Side-chain replacements in a nanobody designed against a plasmid maintenance system killer protein

The target is a bacterial plasmid maintenance system killer protein.

Target sequence: MIRSFIDKDAEKIWLGERSRRLPADIQLVARRKLRMLNAAAHLDDLRIPPANRLEALKGQQRGQYSIRINDQWRICFRWMEGDVVQVEIVDYH

Starting nanobody, numbered sequentially rather than by an antibody scheme: EVQLVESGGGVVQPGGSLRLSCAASGFTLSSYILYWYRQAAGIERELIASIFPGGSTNYVDSVKGRFTISRDNSENTMYLQMNSLRAEDTGLYYCAALYFGDDDPVVEYWGQGTLVTVSS

Modelled complex:
């Protein structure tokens, strides 16, 4: 279950609100990916679909994971025993 | 024509059981992530149970141990078995199906809902 956000725009999308800072064309996809993230029981559930490209992050983001929205945007989060925390939508440009 | 149709709602006493069905037509459920959502009066619609194509299931704490989600691909139907029902389980129950192909999930279907009332 999603327990927290560190990104107000990601939280707005989760609550069904429109973000003014994020591109309009990713917000529906982002909400659907957040629903999947909230519903997952195991981290490996997020490898379906393969296009999520579930990734363990490195460096300063060590301990975080990401799933892909598109070529530019990702959802980053921490996985804690079935819970998802510190969710944010990140520009990977 | 693509549809999800919920059935099996009704009035039941506390401690009772119901089985909800979500029948799909116009598409095949087997490749979809499937959800049950619940909406009580004055509250936002909430996820209560999920089942992934690989068979992985998840539940919110309030229904864990009382509700069971399942999928029957031969009947193209998802079920929610609800046991030990409580007054707080009263609400409109929706099924949903999501398919993710590439990074652009283009298919999301919702049912119209089936009403469950738990009352003495």
């Amino acid at each position: 279950m999603i327990r927290s956000f560190i990104d107000k725009d990601a939280e707005k999308i989760w609550l069904g609100e429109r973000s003014r800072r994020l591109p309009a064309d990713i917000q529906l996809v982002a909400r659907r990916k957040l629903r999947m993230l909230n519903a997952a029981a195991h981290l490996d559930d997020l490898r379906i679909p393969p296009a999520n490209r579930l990734e363990a992050l490195k460096g300063q983001q060590r301990g975080q994971y990401s799933i892909r929205i598109n070529d530019q945007w990702r959802i980053c989060f921490r996985w804690m025993e079935g819970d998802v925390v510190q969710v944010e939508i990140v520009d990977y440009h | 024509e693509v549809q999800l149709v919920e059935s099996g709602g009704g009035v039941v006493q506390p401690g009772g059981s119901l089985r909800l069905s979500c029948a799909a037509s116009g598409f095949t459920l087997s490749s979809y992530i499937l959800y049950w959502y619940r909406q009580a009066a004055g509250i936002e619609r909430e996820l209560i149970a999920s089942i992934f194509p690989g068979g992985s299931t998840n539940y919110v704490d309030s229904v864990k141990g009382r509700f069971t989600i399942s999928r029957d691909n031969s009947e193209n139907t998802m079920y929610l078995q609800m046991n030990s029902l409580r007054a707080e389980d009263t609400g409109l129950y929706y099924c949903a199906a999501l398919y993710f192909g590439d990074d652009d999930p283009v298919v999301e279907y919702w049912g119209q809902g089936t009403l469950v009332t738990v009352s003495s």

Every structure and effect on binding below is a prediction model's plausible guess, not a measurement.

1. Tyr32→Phe in CDR1, Phe52→Val in CDR2 and Pro105→Tyr in CDR3 are together predicted to be strongly deleterious. In the starting nanobody, Phe52 lies against target Met36, Ala39, Ala40 and Asp45, Pro105 meets target Lys33, and Tyr32 has no consistent partner. The model cannot place the variant reliably. Losing the broad ring at 52 could matter, but the replacements cannot be separated, and the starting design remains the baseline.

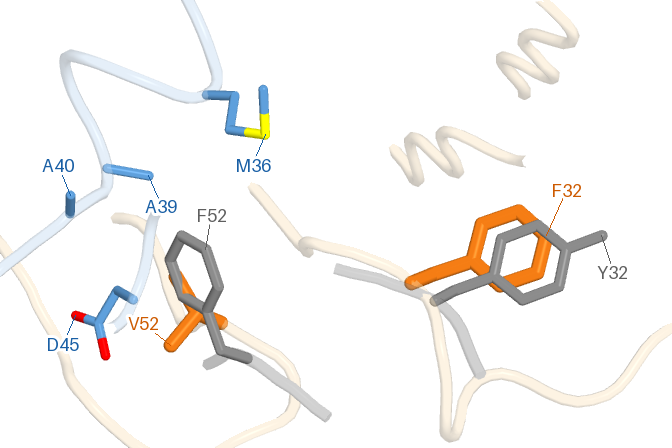
Phe52→Val and Tyr32→Phe with target Met36, Ala39, Ala40 and Asp45; close-ups show old side chains in gray, new ones in orange and target residues in blue. Here and below, any dashes link polar atoms that lie close in one sampled model; the text follows the consensus of the predictions, so the two can differ.

2. Gly101→Ser and Pro105→Tyr, both in CDR3, are predicted to be beneficial. Position 101 only grazes the target before and after, and Tyr105 gives up proline's contact with target Lys33. Nearby, binder Asp104 gains a salt bridge to target Arg68, though it also approaches the like-charged target Asp71. The benefit may therefore come from how the loop sits. Both replacements enter the baseline.

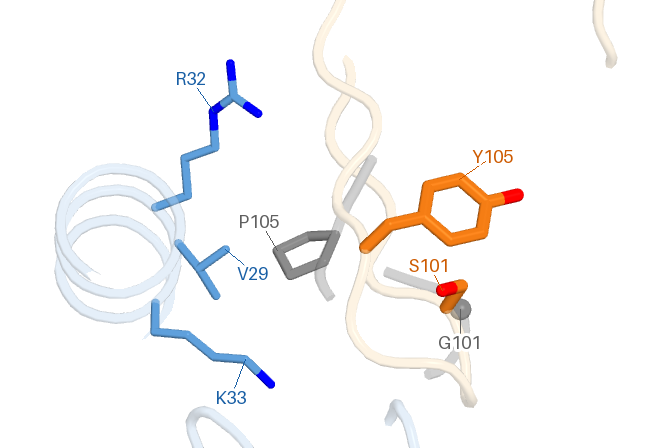
Pro105→Tyr and Gly101→Ser with target Val29, Arg32 and Lys33.

3. With Ile33→Tyr in CDR1 and Phe100→Met and Asp104→His in CDR3, computed binding goes down sharply. Tyr33 keeps isoleucine's contact with target Met36, reaches Ile48 and Pro49, and hydrogen-bonds to the Ile48 backbone. Met100 retains target Lys33, Met36 and Pro49 but loses Arg32, while His104 rests against target Ala51, Ile69 and Asn70 without the Arg68 salt bridge. The added contacts apparently do not make up for a lost ring and charge pair.

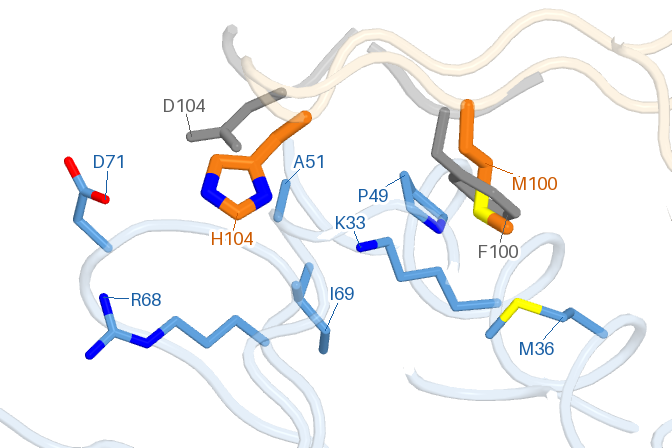
Asp104→His and Phe100→Met with target residues including Lys33, Met36, Pro49 and Arg68.

4. The CDR3 pair Val106→Ile and Glu108→Asp is predicted to be neutral. Isoleucine touches target Val29 and Arg32 just as valine does, and the shorter acid still forms salt bridges with target Arg32 and Arg35. Both replacements preserve the side chain's chemistry, and flexible arginines can plausibly absorb the difference in length. The baseline is unchanged.

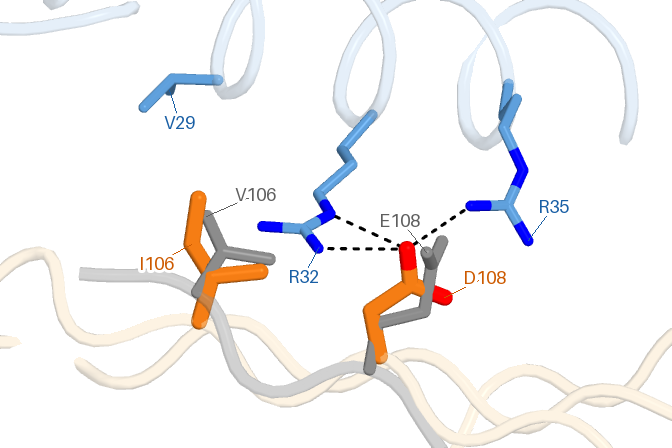
Glu108→Asp and Val106→Ile with target Val29, Arg32 and Arg35.

5. Combining Phe52→Val with Glu108→Asp makes predicted binding much weaker. No trustworthy complex emerges, so there are no new contacts to inspect. Since Asp108 is tolerated in variant 4, suspicion falls on Val52, which in this background may be too small to cover the target patch around Met36 and Ala40.

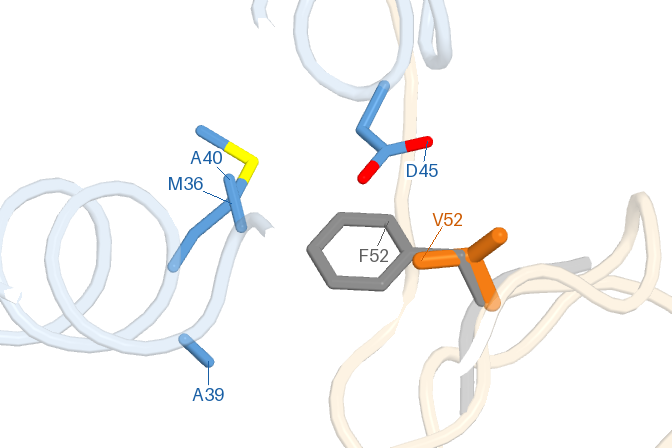
Phe52→Val, overlaid on the baseline pose, with target Met36, Ala39, Ala40 and Asp45.

6. Ser31→Lys in CDR1, with Val107→Ala and Glu108→Asp in CDR3, is predicted to be helpful. Positions 31 and 107 have no lasting target contact in either form, and Asp108 keeps the arginine salt bridges. Elsewhere, binder Tyr35 gains a hydrogen bond to the backbone of target Arg35, and binder Leu98 settles against that arginine. Binder Leu47 and Val106 lose touch with target Ala39 and Val29, respectively. A closer fit around Arg35 may explain the gain, and all three replacements are carried forward.

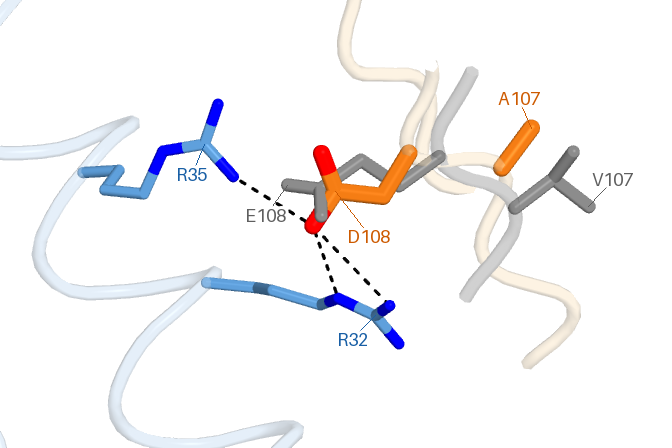
Glu108→Asp and Val107→Ala with target Arg32 and Arg35.

7. Ser56→Lys in CDR2 plus Phe100→His and Asp104→Trp in CDR3 leave the nanobody far less likely to bind, by the model. In the baseline, Ser56 hydrogen-bonds to target Asp45, Phe100 covers target Arg32, Lys33, Met36 and Pro49, and Asp104 pairs with target Arg68. The variant has no dependable placement. A more polar ring at 100 and a bulky, uncharged residue at 104 could both contribute.

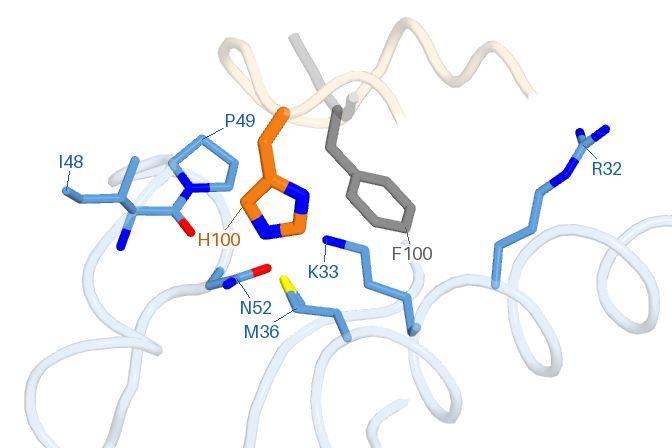
Phe100→His, overlaid on the baseline pose, with target residues including Arg32, Lys33, Met36 and Pro49.

8. Asn58→Gly in CDR2, Val106→Ile and the reversal Asp108→Glu are predicted to be very harmful. Asn58 touches target Met1 and hydrogen-bonds to the Ala40 backbone, whereas glycine merely brushes Ala41. Ile106 reaches target Val29 and Glu108 keeps the salt bridges, but the nanobody shifts, losing the Tyr35 hydrogen bond and Leu98 contact with target Arg35. Given variant 4, removal of the asparagine side chain is the likeliest cause.

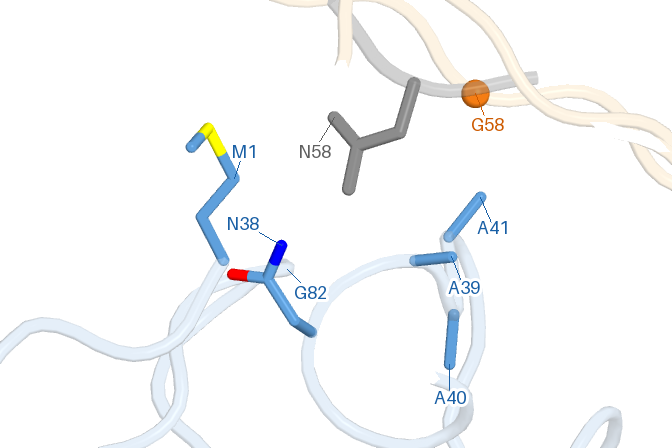
Asn58→Gly with target residues including Met1, Ala39, Ala40 and Ala41.

9. After Phe52→Tyr and Asn58→Pro, both in CDR2, computed binding falls a long way. Tyr52 makes hydrogen bonds to the backbone of target Met36 and Ala40. Pro58 lies along target Ala39 to Ala41 but cannot donate asparagine's hydrogen bond. Binder Tyr35 again loses its bond to target Arg35, and binder Leu98 its contact there, suggesting that the new interactions come at the expense of the wider fit.

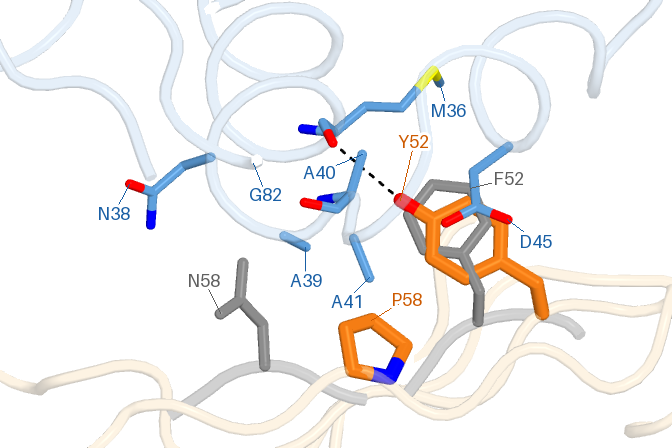
Phe52→Tyr and Asn58→Pro with target residues including Met36, Ala39, Ala40 and Asp45.

10. Phe52→His with Phe100→Thr is predicted to be highly deleterious. Of the phenylalanines' former partners, His52 keeps only target Asp45 and Thr100 only target Pro49. Binder Leu98 moves from target Arg35 to Met36, and the binder's Tyr35 hydrogen bond disappears. Both rings previously lay against target Met36, and smaller, more polar side chains probably cover this greasy surface poorly.

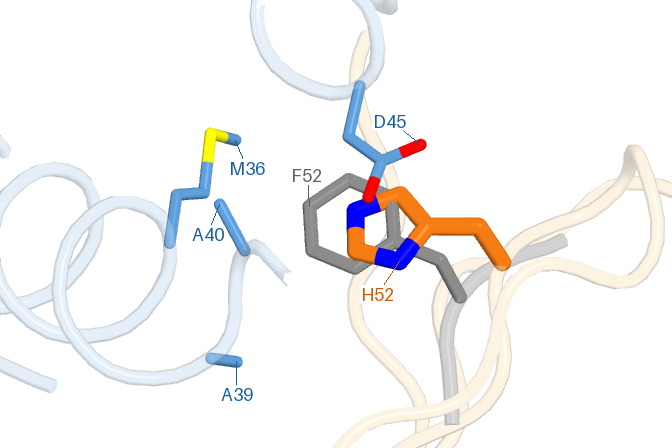
Phe52→His with target Met36, Ala39, Ala40 and Asp45.

11. For Ile33→Val and Tyr35→Leu in CDR1 with Ser56→Tyr in CDR2, predicted binding is far weaker. The model settles on no convincing complex. Valine offers target Met36 less surface than isoleucine, leucine lacks the hydroxyl to bond with the target Arg35 backbone, and tyrosine may crowd the spot where serine meets target Asp45. Any of these could be responsible.

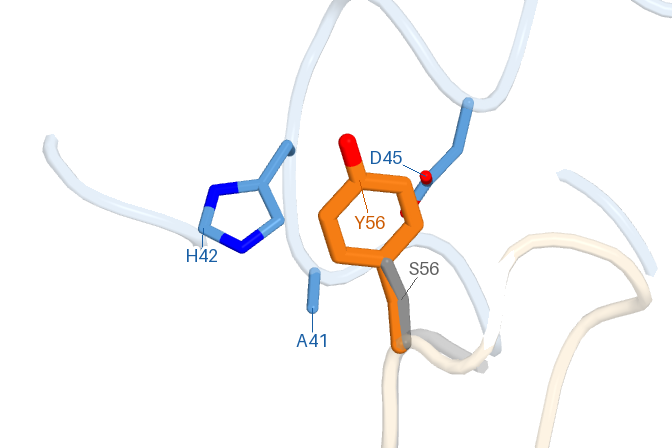
Ser56→Tyr, overlaid on the baseline pose, with target Ala41, His42 and Asp45.

12. Tyr32→Phe and Phe52→Val make the nanobody more likely to bind, by the model, and both join the baseline. Binder position 32 still has no regular partner, and Val52 retains only target Ala39 from phenylalanine's patch, while binder Asp102 gains contact with target Pro50. These contacts do not readily explain the improvement. Val52 also appears in variants 1 and 5, so its effect seems to depend on the surrounding sequence, possibly the binder's Lys31 and Ala107, which both of those lack.

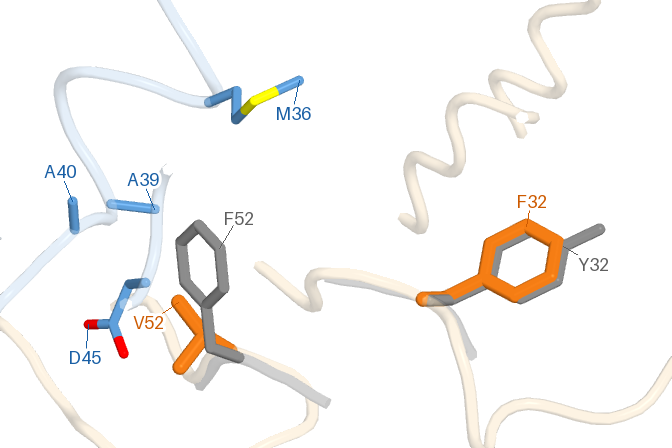
Phe52→Val and Tyr32→Phe with target Met36, Ala39, Ala40 and Asp45.

13. Ser101→Asn and Asp104→Leu in CDR3 send computed binding steeply down. Ser101 only skims target Pro49, whereas Asp104 forms the salt bridge with target Arg68. Neither new residue holds on to the target. Leucine cannot complement a positive charge, so the missing salt bridge is the simplest explanation, although an effect of Asn101 on the loop remains possible.

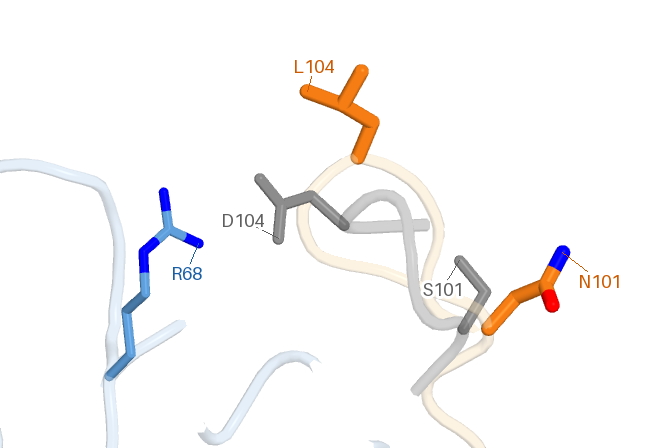
Asp104→Leu and Ser101→Asn with target Arg68.

14. Leu98→Gln, Phe100→Asn and Asp104→Trp, all in CDR3, are predicted to be severely harmful. In the baseline, Leu98 and Phe100 together cover target Arg32, Lys33, Arg35 and Met36, helix residues whose long side chains offer plenty of hydrocarbon. Polar amides presumably suit that surface less well, and tryptophan cannot form a salt bridge with target Arg68. The variant's position is too uncertain to check this.

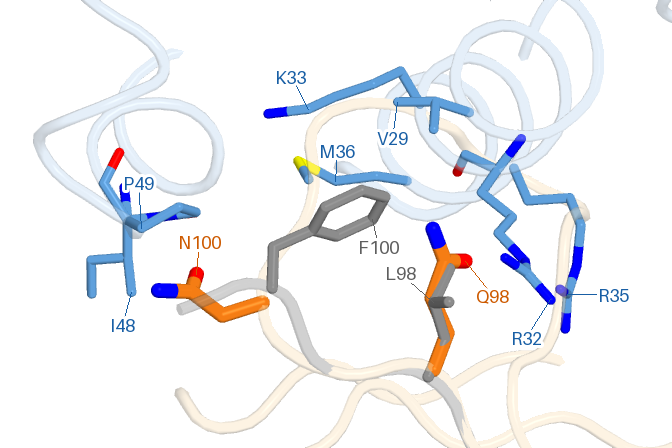
Phe100→Asn and Leu98→Gln, overlaid on the baseline pose, with target residues including Arg32, Lys33, Arg35 and Met36.

15. Leu98→Asp and the reversal Tyr105→Pro give much weaker predicted binding. Asp98 trades leucine's packing against target Arg32 and Arg35 for a salt bridge to Arg35, and Pro105 scarcely reaches target Arg32. Meanwhile, binder Tyr35 and framework Tyr37 lose their hydrogen bonds to target Arg35, and Tyr35 leaves target Ala39. The new charge pair may disrupt a better arrangement around that arginine, though proline could also reshape the loop.

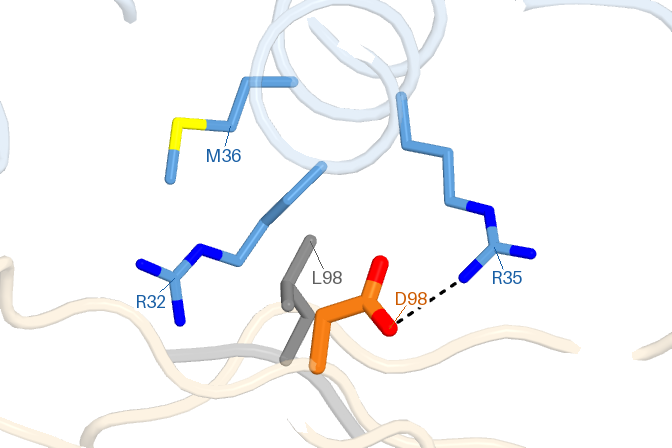
Leu98→Asp with target Arg32, Arg35 and Met36.

16. Ser50→Gly and Ser56→Asn in CDR2, together with Asp104→Gly, are predicted to be strongly deleterious. In the baseline, Ser50 sits against target Ala39, while Ser56 now only grazes target Ala41, His42 and Asp45. The variant cannot be positioned with confidence. The glycines remove the side chains that meet target Ala39 and Arg68, and may also loosen the backbone.

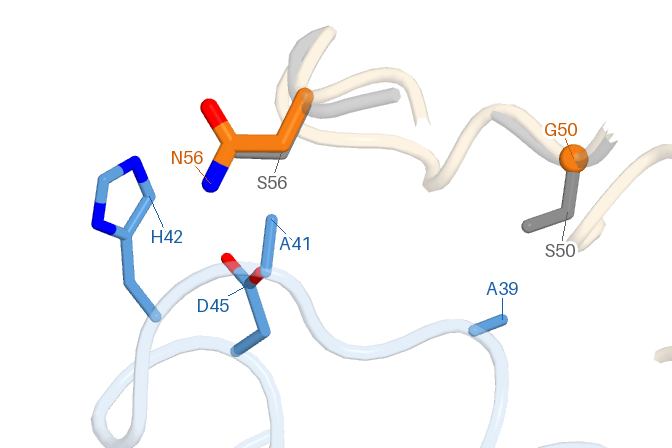
Ser56→Asn and Ser50→Gly, overlaid on the baseline pose, with target Ala39, Ala41, His42 and Asp45.

17. With Tyr35→Met, Asp104→Glu and Asp108→Tyr, the nanobody is much less likely to bind, according to the model, which finds no reliable arrangement. Methionine cannot reproduce tyrosine's hydrogen bond to the target Arg35 backbone, and Tyr108 removes the charge facing target Arg32 and Arg35. Glu104 keeps its charge and looks the mildest replacement, but it is not tested alone.

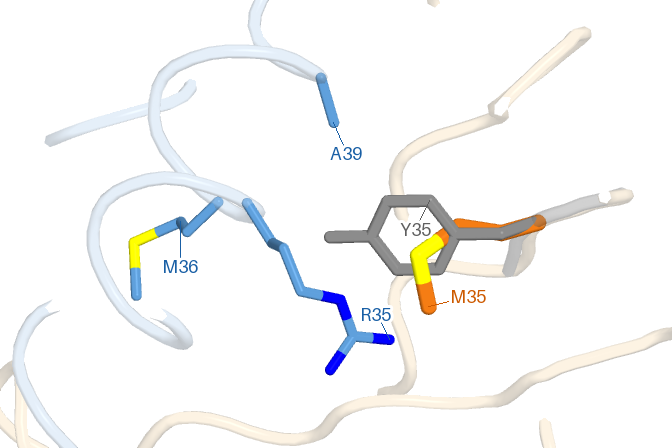
Tyr35→Met, overlaid on the baseline pose, with target Arg35, Met36 and Ala39.

The best design overall is variant 12, which carries Ser31→Lys, Tyr32→Phe, Phe52→Val, Gly101→Ser, Pro105→Tyr, Val107→Ala and Glu108→Asp. Its interface is modelled with confidence, and its predicted binding is far stronger than that of the starting nanobody.

Final sequence: EVQLVESGGGVVQPGGSLRLSCAASGFTLSKFILYWYRQAAGIERELIASIVPGGSTNYVDSVKGRFTISRDNSENTMYLQMNSLRAEDTGLYYCAALYFSDDDYVADYWGQGTLVTVSS

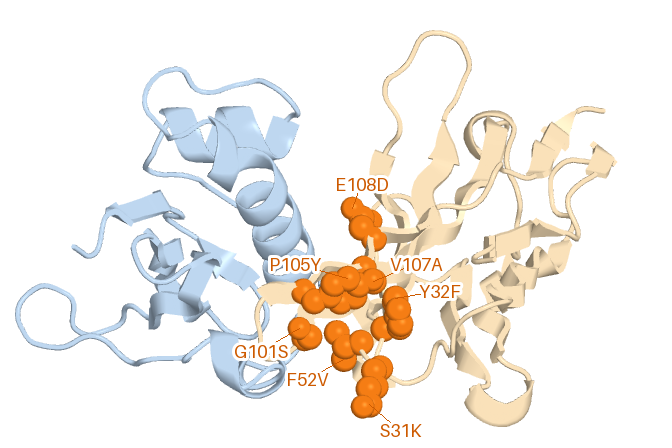
The whole final complex, with the target pale blue, the binder pale orange and side chains that differ from the start as orange spheres.

The predictions favor a binder that covers the target helix from Arg32 to Ala39 with nonpolar side chains and meets its arginines with acids. On the binder, that means Ile33 against target Met36, Leu98 and Val106 against target Arg32, and an aromatic Phe100 spanning from the helix to target Pro49. An acid at binder 108, either Asp or Glu, pairs with target Arg32 and Arg35, and Asp104 pairs with the target's strand residue Arg68. Binder Tyr35 and Tyr37 hydrogen-bond to target Arg35, and binder Asn58 to the backbone of target Ala39 and Ala40. Binder position 52 favors a hydrophobic residue, with valine accepted in only one of the backgrounds tried.

The predictions disfavor polar replacements at binder 98 or 100, removing the acid at 104 or 108, and giving up the hydrogen bonds at 35 or 58, although all of this is inferred from combined replacements. An extra hydrogen bond or salt bridge is no assurance of improvement. The favored replacements lie mostly at the margins of the interface and leave these central interactions intact.